The starting design is a nanobody modelled against a CoA-binding domain-containing protein, with all three CDR loops resting on a largely helical site.

Target sequence: MKTLVIGATTNKERYAYKAIHSLVDKSHQVVAIGVKPGMALDVIIETEKLPFKGIDTVTLYINPKVQQEYYEYIVSLHPRRVIFNPGTENPEFYSILEKNNIQYEVACTLVLLATNQY

Starting nanobody: EVQLVESGGGLVQPGGSLTLSCAASGFTGTFDIMAWYRQAPGKKRELVAGIFIDGRAFYMDSVKGRFTISRDNAKNSVYLQMNSLRAEDTAVYYCAAFVFGTSPKSKIKVYWGQGTLVTVSS

Modelled complex:
């Protein structure tokens, strides 16, 4: 599943880094956006909202306040689903996704990957 | 070998409470996430609650406000306080523990307990 990780980081202790690692390990295509440029494994961390094509899943590692600047961008990608990891839950965004026929899950991406439910 | 052992299951009336416990042995580190799953007869196993190493918890919607997950990292143990129990909470409850690697070669490892039965019936 081609996956966009928003909130990516080079810090190996952060769950966003671990998610990129697990996605790559499970042979998913990964693109990443974060606040600082860098690399997580072989994945370039972009700092701009690039017009990525063919995104199946957007997984969020950013809080609801930061998410506000991403609403239109994420809708424009028209993913099959958006995953809200623990701490990123945002009912306002759920409503926006529903209006645009985009599915969402409140779930831990790492747990889904570990249990083969991704 | 890593073993997870659940305890605390039983029969309870609707509106009652139970505390589930799970202790891990044979693991010298600290698990990244510990979690409780449940499986009712004829249903798929589902995540109930999980807790990160730093204590941040997450819950399925139907148990929010009624269930509380906690962990003791020194004992490699996880607990589930279940309050205001309902008939639909009847299930076998499984403890799970997750180890995530920081190395490119590390793989995610999941350990499971054998389960403890919770029955909510009048």
């Amino acid at each position: 599943m081609k996956t966009l990780v928003i909130g990516a980081t080079t810090n190996k202790e952060r769950y966003a880094y671990k998610a990129i690692h697990s996605l790559v390990d499970k042979s998913h295509q990964v693109v990443a956006i974060g606040v600082k440029p860098g690399m997580a494994l072989d994945v370039i961390i972009e700092t701009e909202k690039l017009p990525f094509k063919g995104i199946d899943t957007v997984t969020l590692y950013i809080n609801p306040k930061v998410q506000q600047e991403y609403y239109e961008y994420i809708v424009s990608l028209h993913p099959r689903r958006v995953i809200f990891n623990p701490g990123t839950e945002n009912p306002e965004f759920y409503s926006i996704l529903e209006k645009n026929n985009i599915q969402y899950e409140v779930a831990c991406t790492l747990v889904l990957l570990a249990t083969n439910q991704y | 070998e890593v073993q997870l052992v659940e305890s605390g299951g039983g029969l309870v009336q609707p509106g009652g409470s139970l505390t589930l416990s799970c202790a891990a042995s044979g693991f010298t580190g600290t698990f990244d996430i510990m979690a409780w799953y449940r499986q009712a007869p004829g249903k798929k196993r589902e995540l109930v609650a999980g807790i990160f190493i730093d204590g941040r918890a997450f819950y399925m919607d139907s148990v929010k406000g009624r269930f509380t997950i906690s962990r003791d990292n020194a004992k490699n143990s996880v607990y589930l306080q279940m309050n205001s129990l309902r008939a639909e909470d009847t299930a076998v409850y499984y403890c799970a523990a997750f180890v995530f690697g920081t190395s490119p070669k590390s793989k995610i490892k999941v350990y499971w307990g054998q389960g403890t039965l919770v029955t909510v019936s009048s």

Residues are numbered sequentially along each chain, not by an antibody scheme. In CDR1, Asp32 pairs with target Lys18 and Ile33 lies against target Val111. In CDR2, Phe52 and Phe58 cover target Pro86 and Cys108. CDR3 spreads from target Val111, Ala114 and Thr115 across to target His21, Asp25 and Leu41. All structures and binding changes here are computed predictions, not measurements. Each step mutates the current lead, meaning the best design so far.

Q: Binder Phe98 in CDR3 rests against target Val111, Ala114 and Thr115. How should F98L rank against the starting design?

A: Below it in predicted binding. The variant has no reliably modelled pose, so its contacts are unknown. Leucine is still hydrophobic, but it may fit this patch less well than a flat phenyl ring.

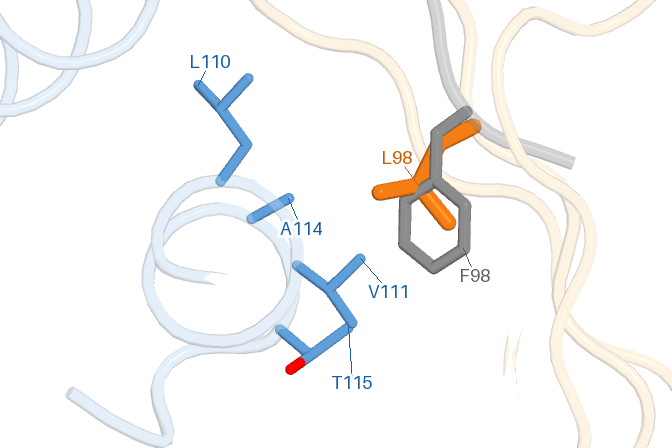
F98L is shown with the old side chain in gray, the new one in orange, and target Leu110, Val111, Ala114 and Thr115 in blue. The close-ups each come from a single predicted structure, whose polar contacts are dashed; the text goes by what most predictions agree on, which may be fewer bonds.

Q: Binder Lys107 in CDR3 forms a salt bridge with target Asp25. Does K107I lose or gain affinity?

A: It loses predicted affinity. Ile107 leans on target His21 and framework contacts appear, but binder Asp32 loses its salt bridge to target Lys18, and binder Pro104 its backbone hydrogen bond to target His21. Removing the charge probably costs more than the new packing returns.

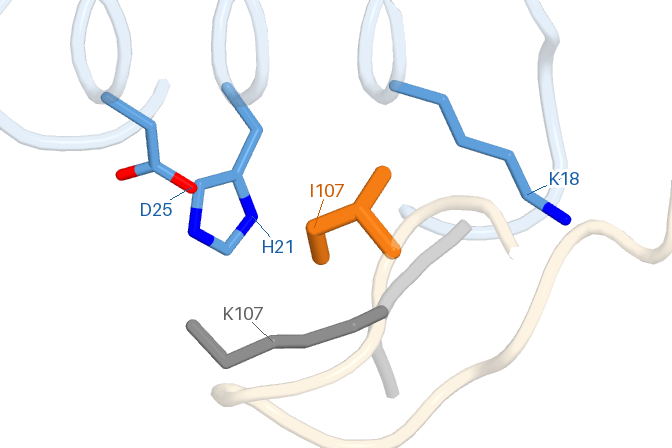
K107I is shown near target Lys18, His21 and Asp25, with the old binder laid onto the new pose.

Q: Binder Arg56 in CDR2 only grazes target Tyr15 and Pro86. Is R56L better, worse or a tie?

A: Far better, by prediction, and it becomes the current lead. Leu56 settles against target Pro86. An uncharged, hydrophobic side chain probably suits the proline ring better than a flexible arginine with no charged partner.

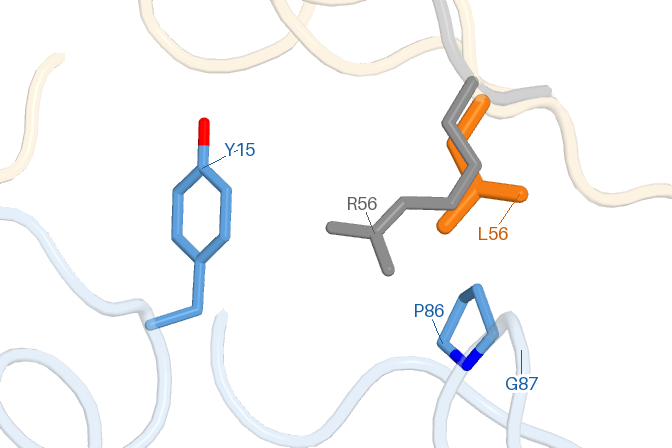
R56L is shown beside target Tyr15, Pro86 and Gly87.

Q: Binder Phe52 in CDR2 contacts target Tyr15, Pro86 and Cys108. If we introduce F52V, should we expect an improvement?

A: No, expect a large decline. Val52 keeps only the contact with target Tyr15. The short side chain seems unable to span the surface that the ring covers.

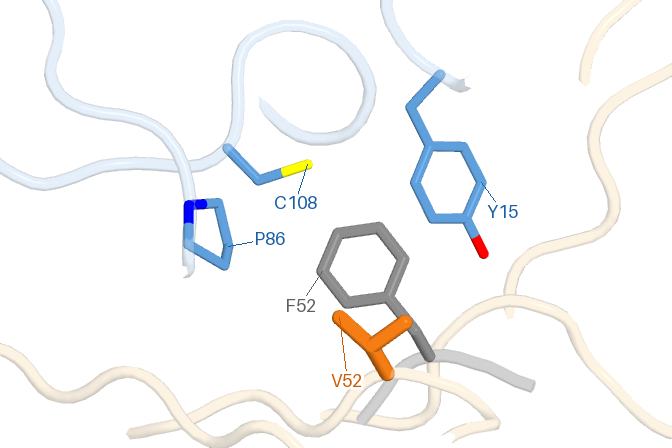
F52V is shown with target Tyr15, Pro86 and Cys108.

Q: Binder Phe58 in CDR2 lies over target Pro86 and Cys108. Would you expect F58K to loosen the binder's hold?

A: Yes, the modelled hold loosens. Lys58 forms a salt bridge with target Glu89 and CDR3 gains some packing, but binder Ile33 leaves target Val111 and binder Leu56 leaves target Pro86. An ion pair appears to be a poor trade for this nonpolar cluster.

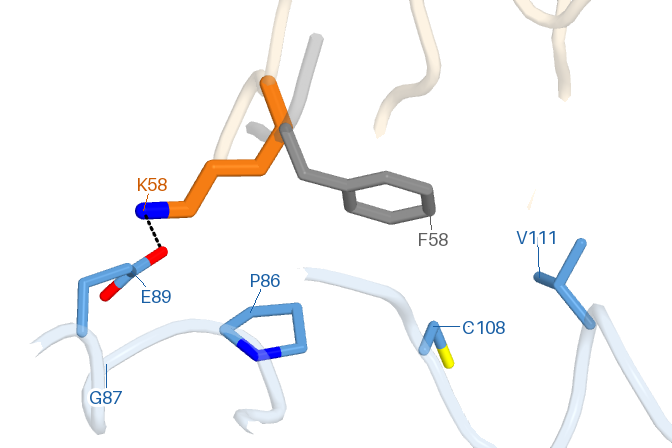
F58K is shown among target Pro86, Glu89, Cys108 and Val111.

Q: Binder Ile33 in CDR1 sits against target Val111. Where should I33N rank relative to the current lead?

A: Far below it in predicted binding. No dependable pose emerges from which to read contacts. A polar amide is plausibly a poor partner for valine, which offers no side-chain hydrogen bonds to replace those made with water.

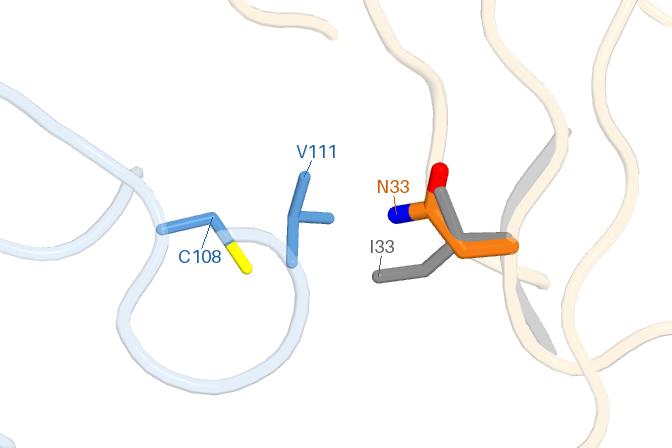
I33N is shown near target Cys108 and Val111, with the variant laid onto the earlier design's pose.

Q: Binder Phe98 still covers target Val111, Ala114 and Thr115. Does F98W gain affinity or lose it?

A: It loses a great deal of predicted affinity, and its placement on the target is uncertain. Aromatic character alone seems insufficient, and the larger indole may not fit where phenylalanine does.

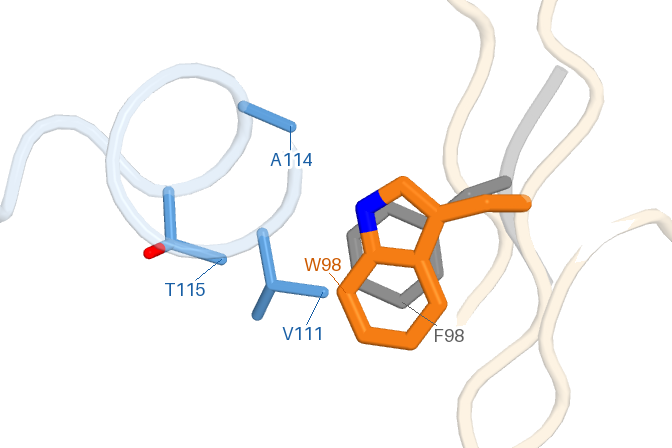
F98W is shown with target Val111, Ala114 and Thr115.

Q: Binder Ile33 remains in contact with target Val111. Which label fits I33L: better, worse or tie?

A: Worse, as computed. Leu33 only brushes target Val111, although binder Phe100 gains contact with target Lys18. Because leucine and isoleucine are isomers, the result suggests that branching matters here as well as hydrophobicity.

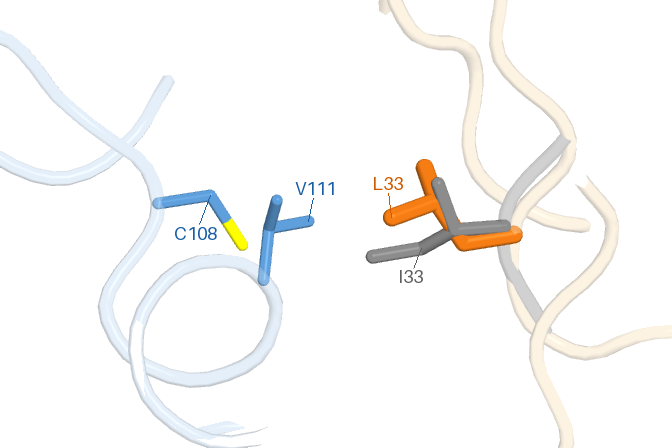
I33L is shown beside target Cys108 and Val111.

Q: Binder Ile53 in CDR2 makes only glancing contact with target Tyr15. Should we expect I53S to improve the binder?

A: Yes, improvement is expected, and I53S joins R56L in the current lead. Ser53 is just as marginal against target Tyr15, while binder Phe100 gains packing against target Lys18 and Ala114. The local contacts do not explain the benefit, which may be indirect.

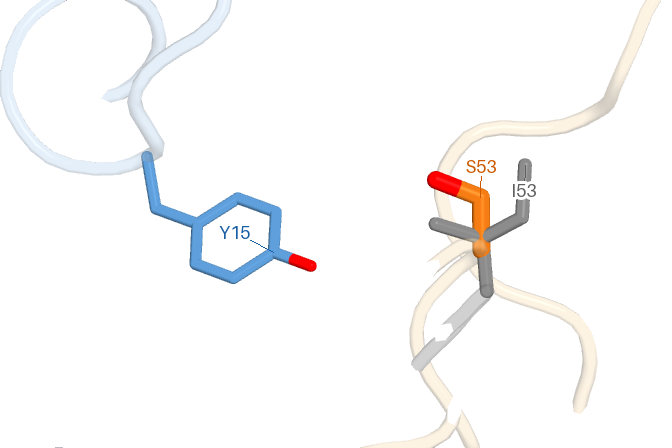
I53S is shown next to target Tyr15.

Q: Binder Ile108 in CDR3 touches target Ser22 and Ala114. Would I108D loosen the hold on the target?

A: No, it is predicted to tighten it, and I108D is carried forward too. Asp108 hydrogen-bonds to target Ser22, whose hydroxyl probably favors a short polar partner. Binder Phe100 leaves target Ala114, but binder Asp32, Pro104 and Ser106 gain contacts with target Tyr15, Leu41 and His21, respectively.

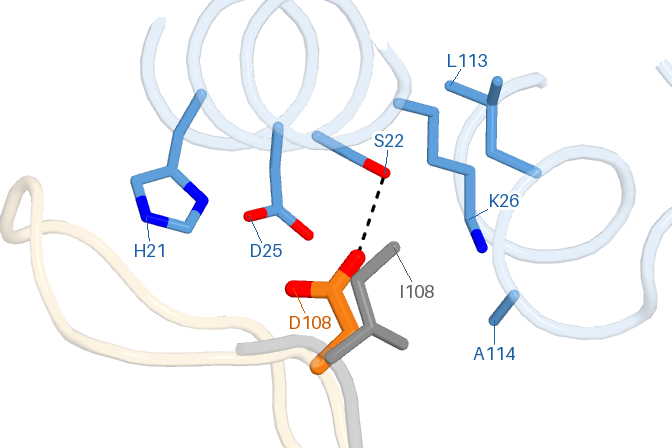
I108D is shown among target His21, Ser22, Asp25, Lys26 and Ala114.

Q: Binder Leu56 rests on target Pro86. How should L56Y rank against the current lead?

A: About level in predicted binding, so Leu56 stays. Tyr56 lies against target Pro86 and Gly87 and hydrogen-bonds to that glycine's backbone. Covering the proline, which leucine and tyrosine both do, may be what matters most.

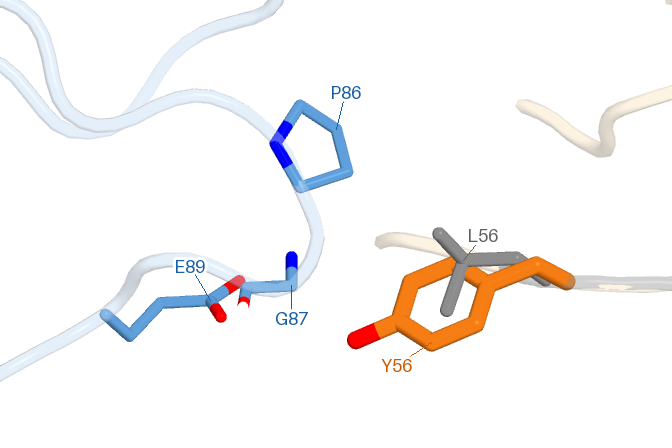
L56Y is shown with target Pro86, Gly87 and Glu89.

Q: In the current lead, binder Phe98 spans target Val111, Ala114 and Thr115. Is affinity lost or gained with F98V?

A: Predicted affinity falls sharply. Val98 reaches only target Ala114, while binder framework residue Tyr37 takes up target Val111 and Thr115. Binder Asp32 loses target Tyr15 and Lys18, and binder Phe52 loses target Pro86. The smaller side chain may let the nanobody shift at the expense of its other loops.

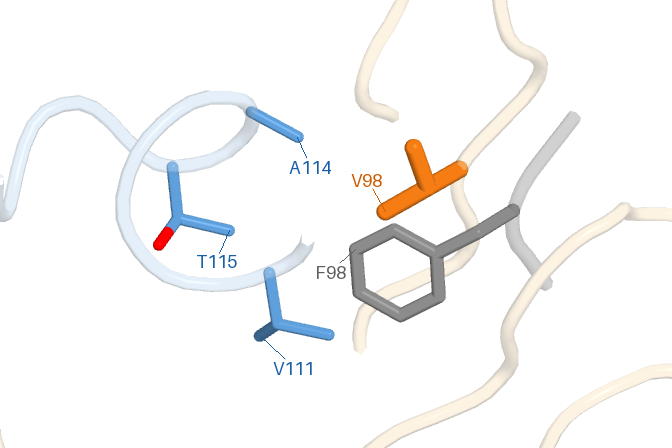
F98V is shown beside target Val111, Ala114 and Thr115.

Q: Binder Asp108 hydrogen-bonds to target Ser22. Would you tag D108Y as better, worse or a tie?

A: Worse, by prediction. Tyr108 hydrogen-bonds to target Lys26 and lies against it and target Ala114. Binder Thr102 loses target Tyr17, and binder Ser106 loses a hydrogen bond to target His21. Like isoleucine, the bulky tyrosine may suit this spot less well than a short partner for the serine.

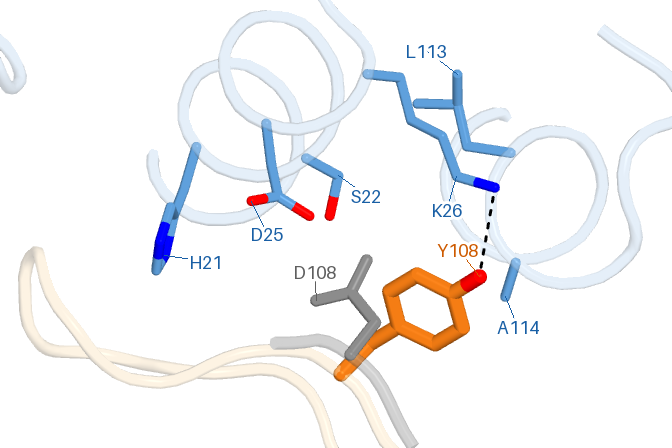
D108Y is shown among target His21, Ser22, Lys26 and Ala114.

Q: Binder Pro104 in CDR3 leans on target Leu41. If we introduce P104R, should the binder improve?

A: No, expect no meaningful change, and Pro104 stays. Arg104 keeps target Leu41 and adds a salt bridge to target Asp42, while binder Ser106 loses a hydrogen bond to target His21. The gain and loss may cancel.

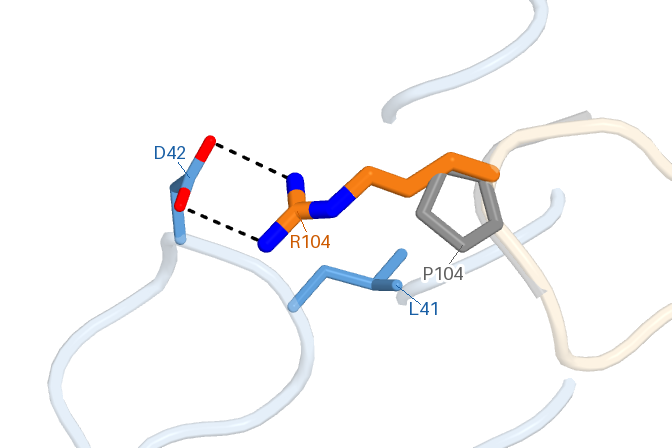
P104R is shown with target Leu41 and Asp42.

Q: Binder Ser106 in CDR3 has both backbone and side-chain hydrogen bonding with target His21. Would you expect S106G to weaken the hold?

A: No, the predicted hold is essentially unchanged, and Ser106 stays. Gly106 keeps the backbone bond, although binder Thr102 and Pro104 lose contact with target Tyr17 and Leu41, respectively. The serine hydroxyl appears dispensable.

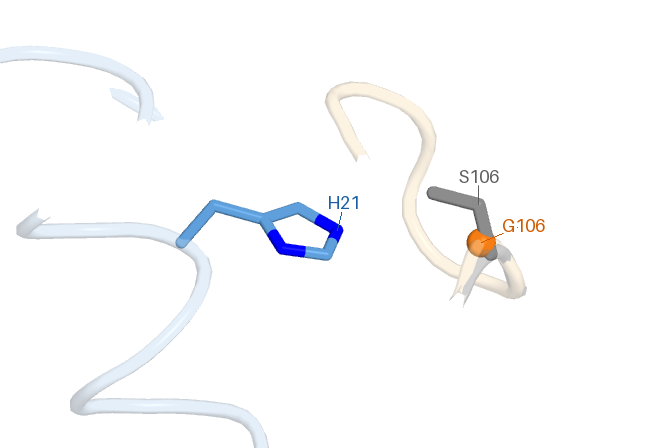
S106G is shown next to target His21.

Q: Binder Gly101 in CDR3 makes a backbone hydrogen bond to target His21. Where does G101P rank against the current lead?

A: Roughly level, as computed, so Gly101 stays. Pro101 hardly reaches target His21, and binder Ser106 also loses its hydrogen bonds to that residue. The contacts do not explain why these losses are tolerated.

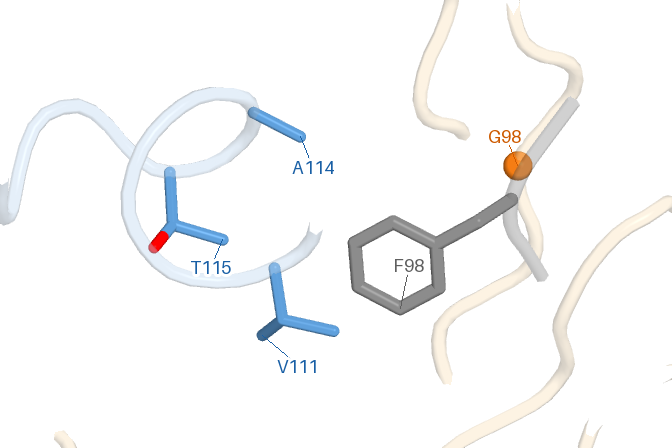
F98G is shown with target Val111, Ala114 and Thr115.

Correction of order: the F98G step comes between S106G and G101P, and is made from the same current lead.

Q: Binder Phe98 lies across target Val111, Ala114 and Thr115. Does F98G lose or gain affinity?

A: It loses much of its predicted affinity. Gly98 makes no consistent target contact, and binder Asp32 loses target Tyr15, though binder Phe52 regains target Cys108. Removing the side chain probably leaves this patch unfilled.

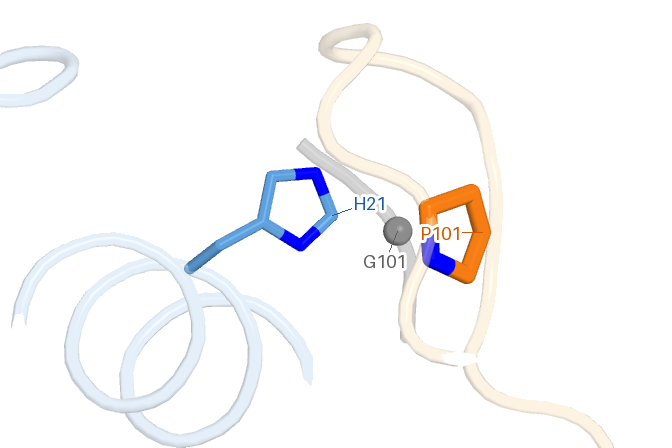
G101P is shown beside target His21.

Q: Binder Thr102 in CDR3 touches target Lys12, Tyr17 and Lys18. Is T102D better, worse or a tie?

A: A predicted tie, so Thr102 stays. Asp102 keeps the same neighbors, while binder Ser106 loses a hydrogen bond to target His21. No salt bridge forms with either lysine, which may be why the charge adds nothing.

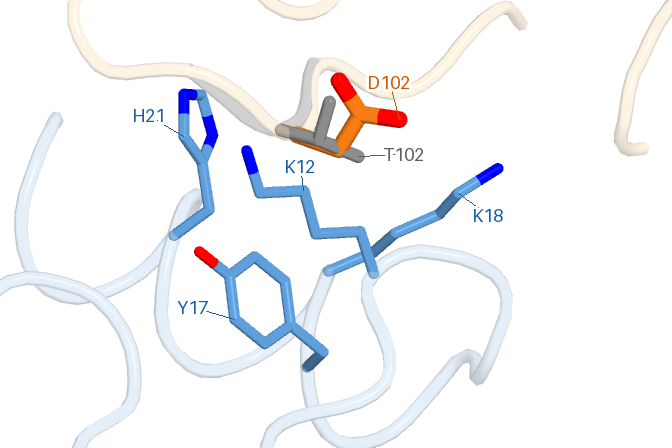
T102D is shown among target Lys12, Tyr17, Lys18 and His21.

The best design overall carries I53S, R56L and I108D. It ranks far above the start in predicted binding, and its interface is modelled with confidence.

Final nanobody: EVQLVESGGGLVQPGGSLTLSCAASGFTGTFDIMAWYRQAPGKKRELVAGIFSDGLAFYMDSVKGRFTISRDNAKNSVYLQMNSLRAEDTAVYYCAAFVFGTSPKSKDKVYWGQGTLVTVSS

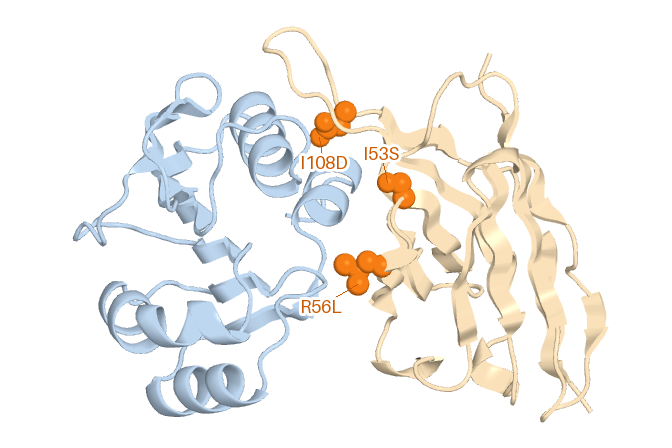
The whole final complex is shown with the target in pale blue, the binder in pale orange, and the side chains that differ from the start as orange spheres.

The predictions favor a closely fitted hydrophobic center: binder Phe98 over target Val111, Ala114 and Thr115, binder Ile33 against target Val111, and binder Phe52 and Phe58 around target Pro86, joined by leucine or tyrosine at position 56. Around that center they favor binder Ser53, binder Asp108 facing target Ser22, and binder Lys107 paired with target Asp25. Binder positions 101, 102, 104 and 106 tolerate the mutations tried without benefit. In the binder, the predictions argue against resizing Phe98, shrinking Phe52, changing the shape or polarity of Ile33, putting positive charge at 56 or 58, making 107 hydrophobic, or placing a bulky side chain at 108.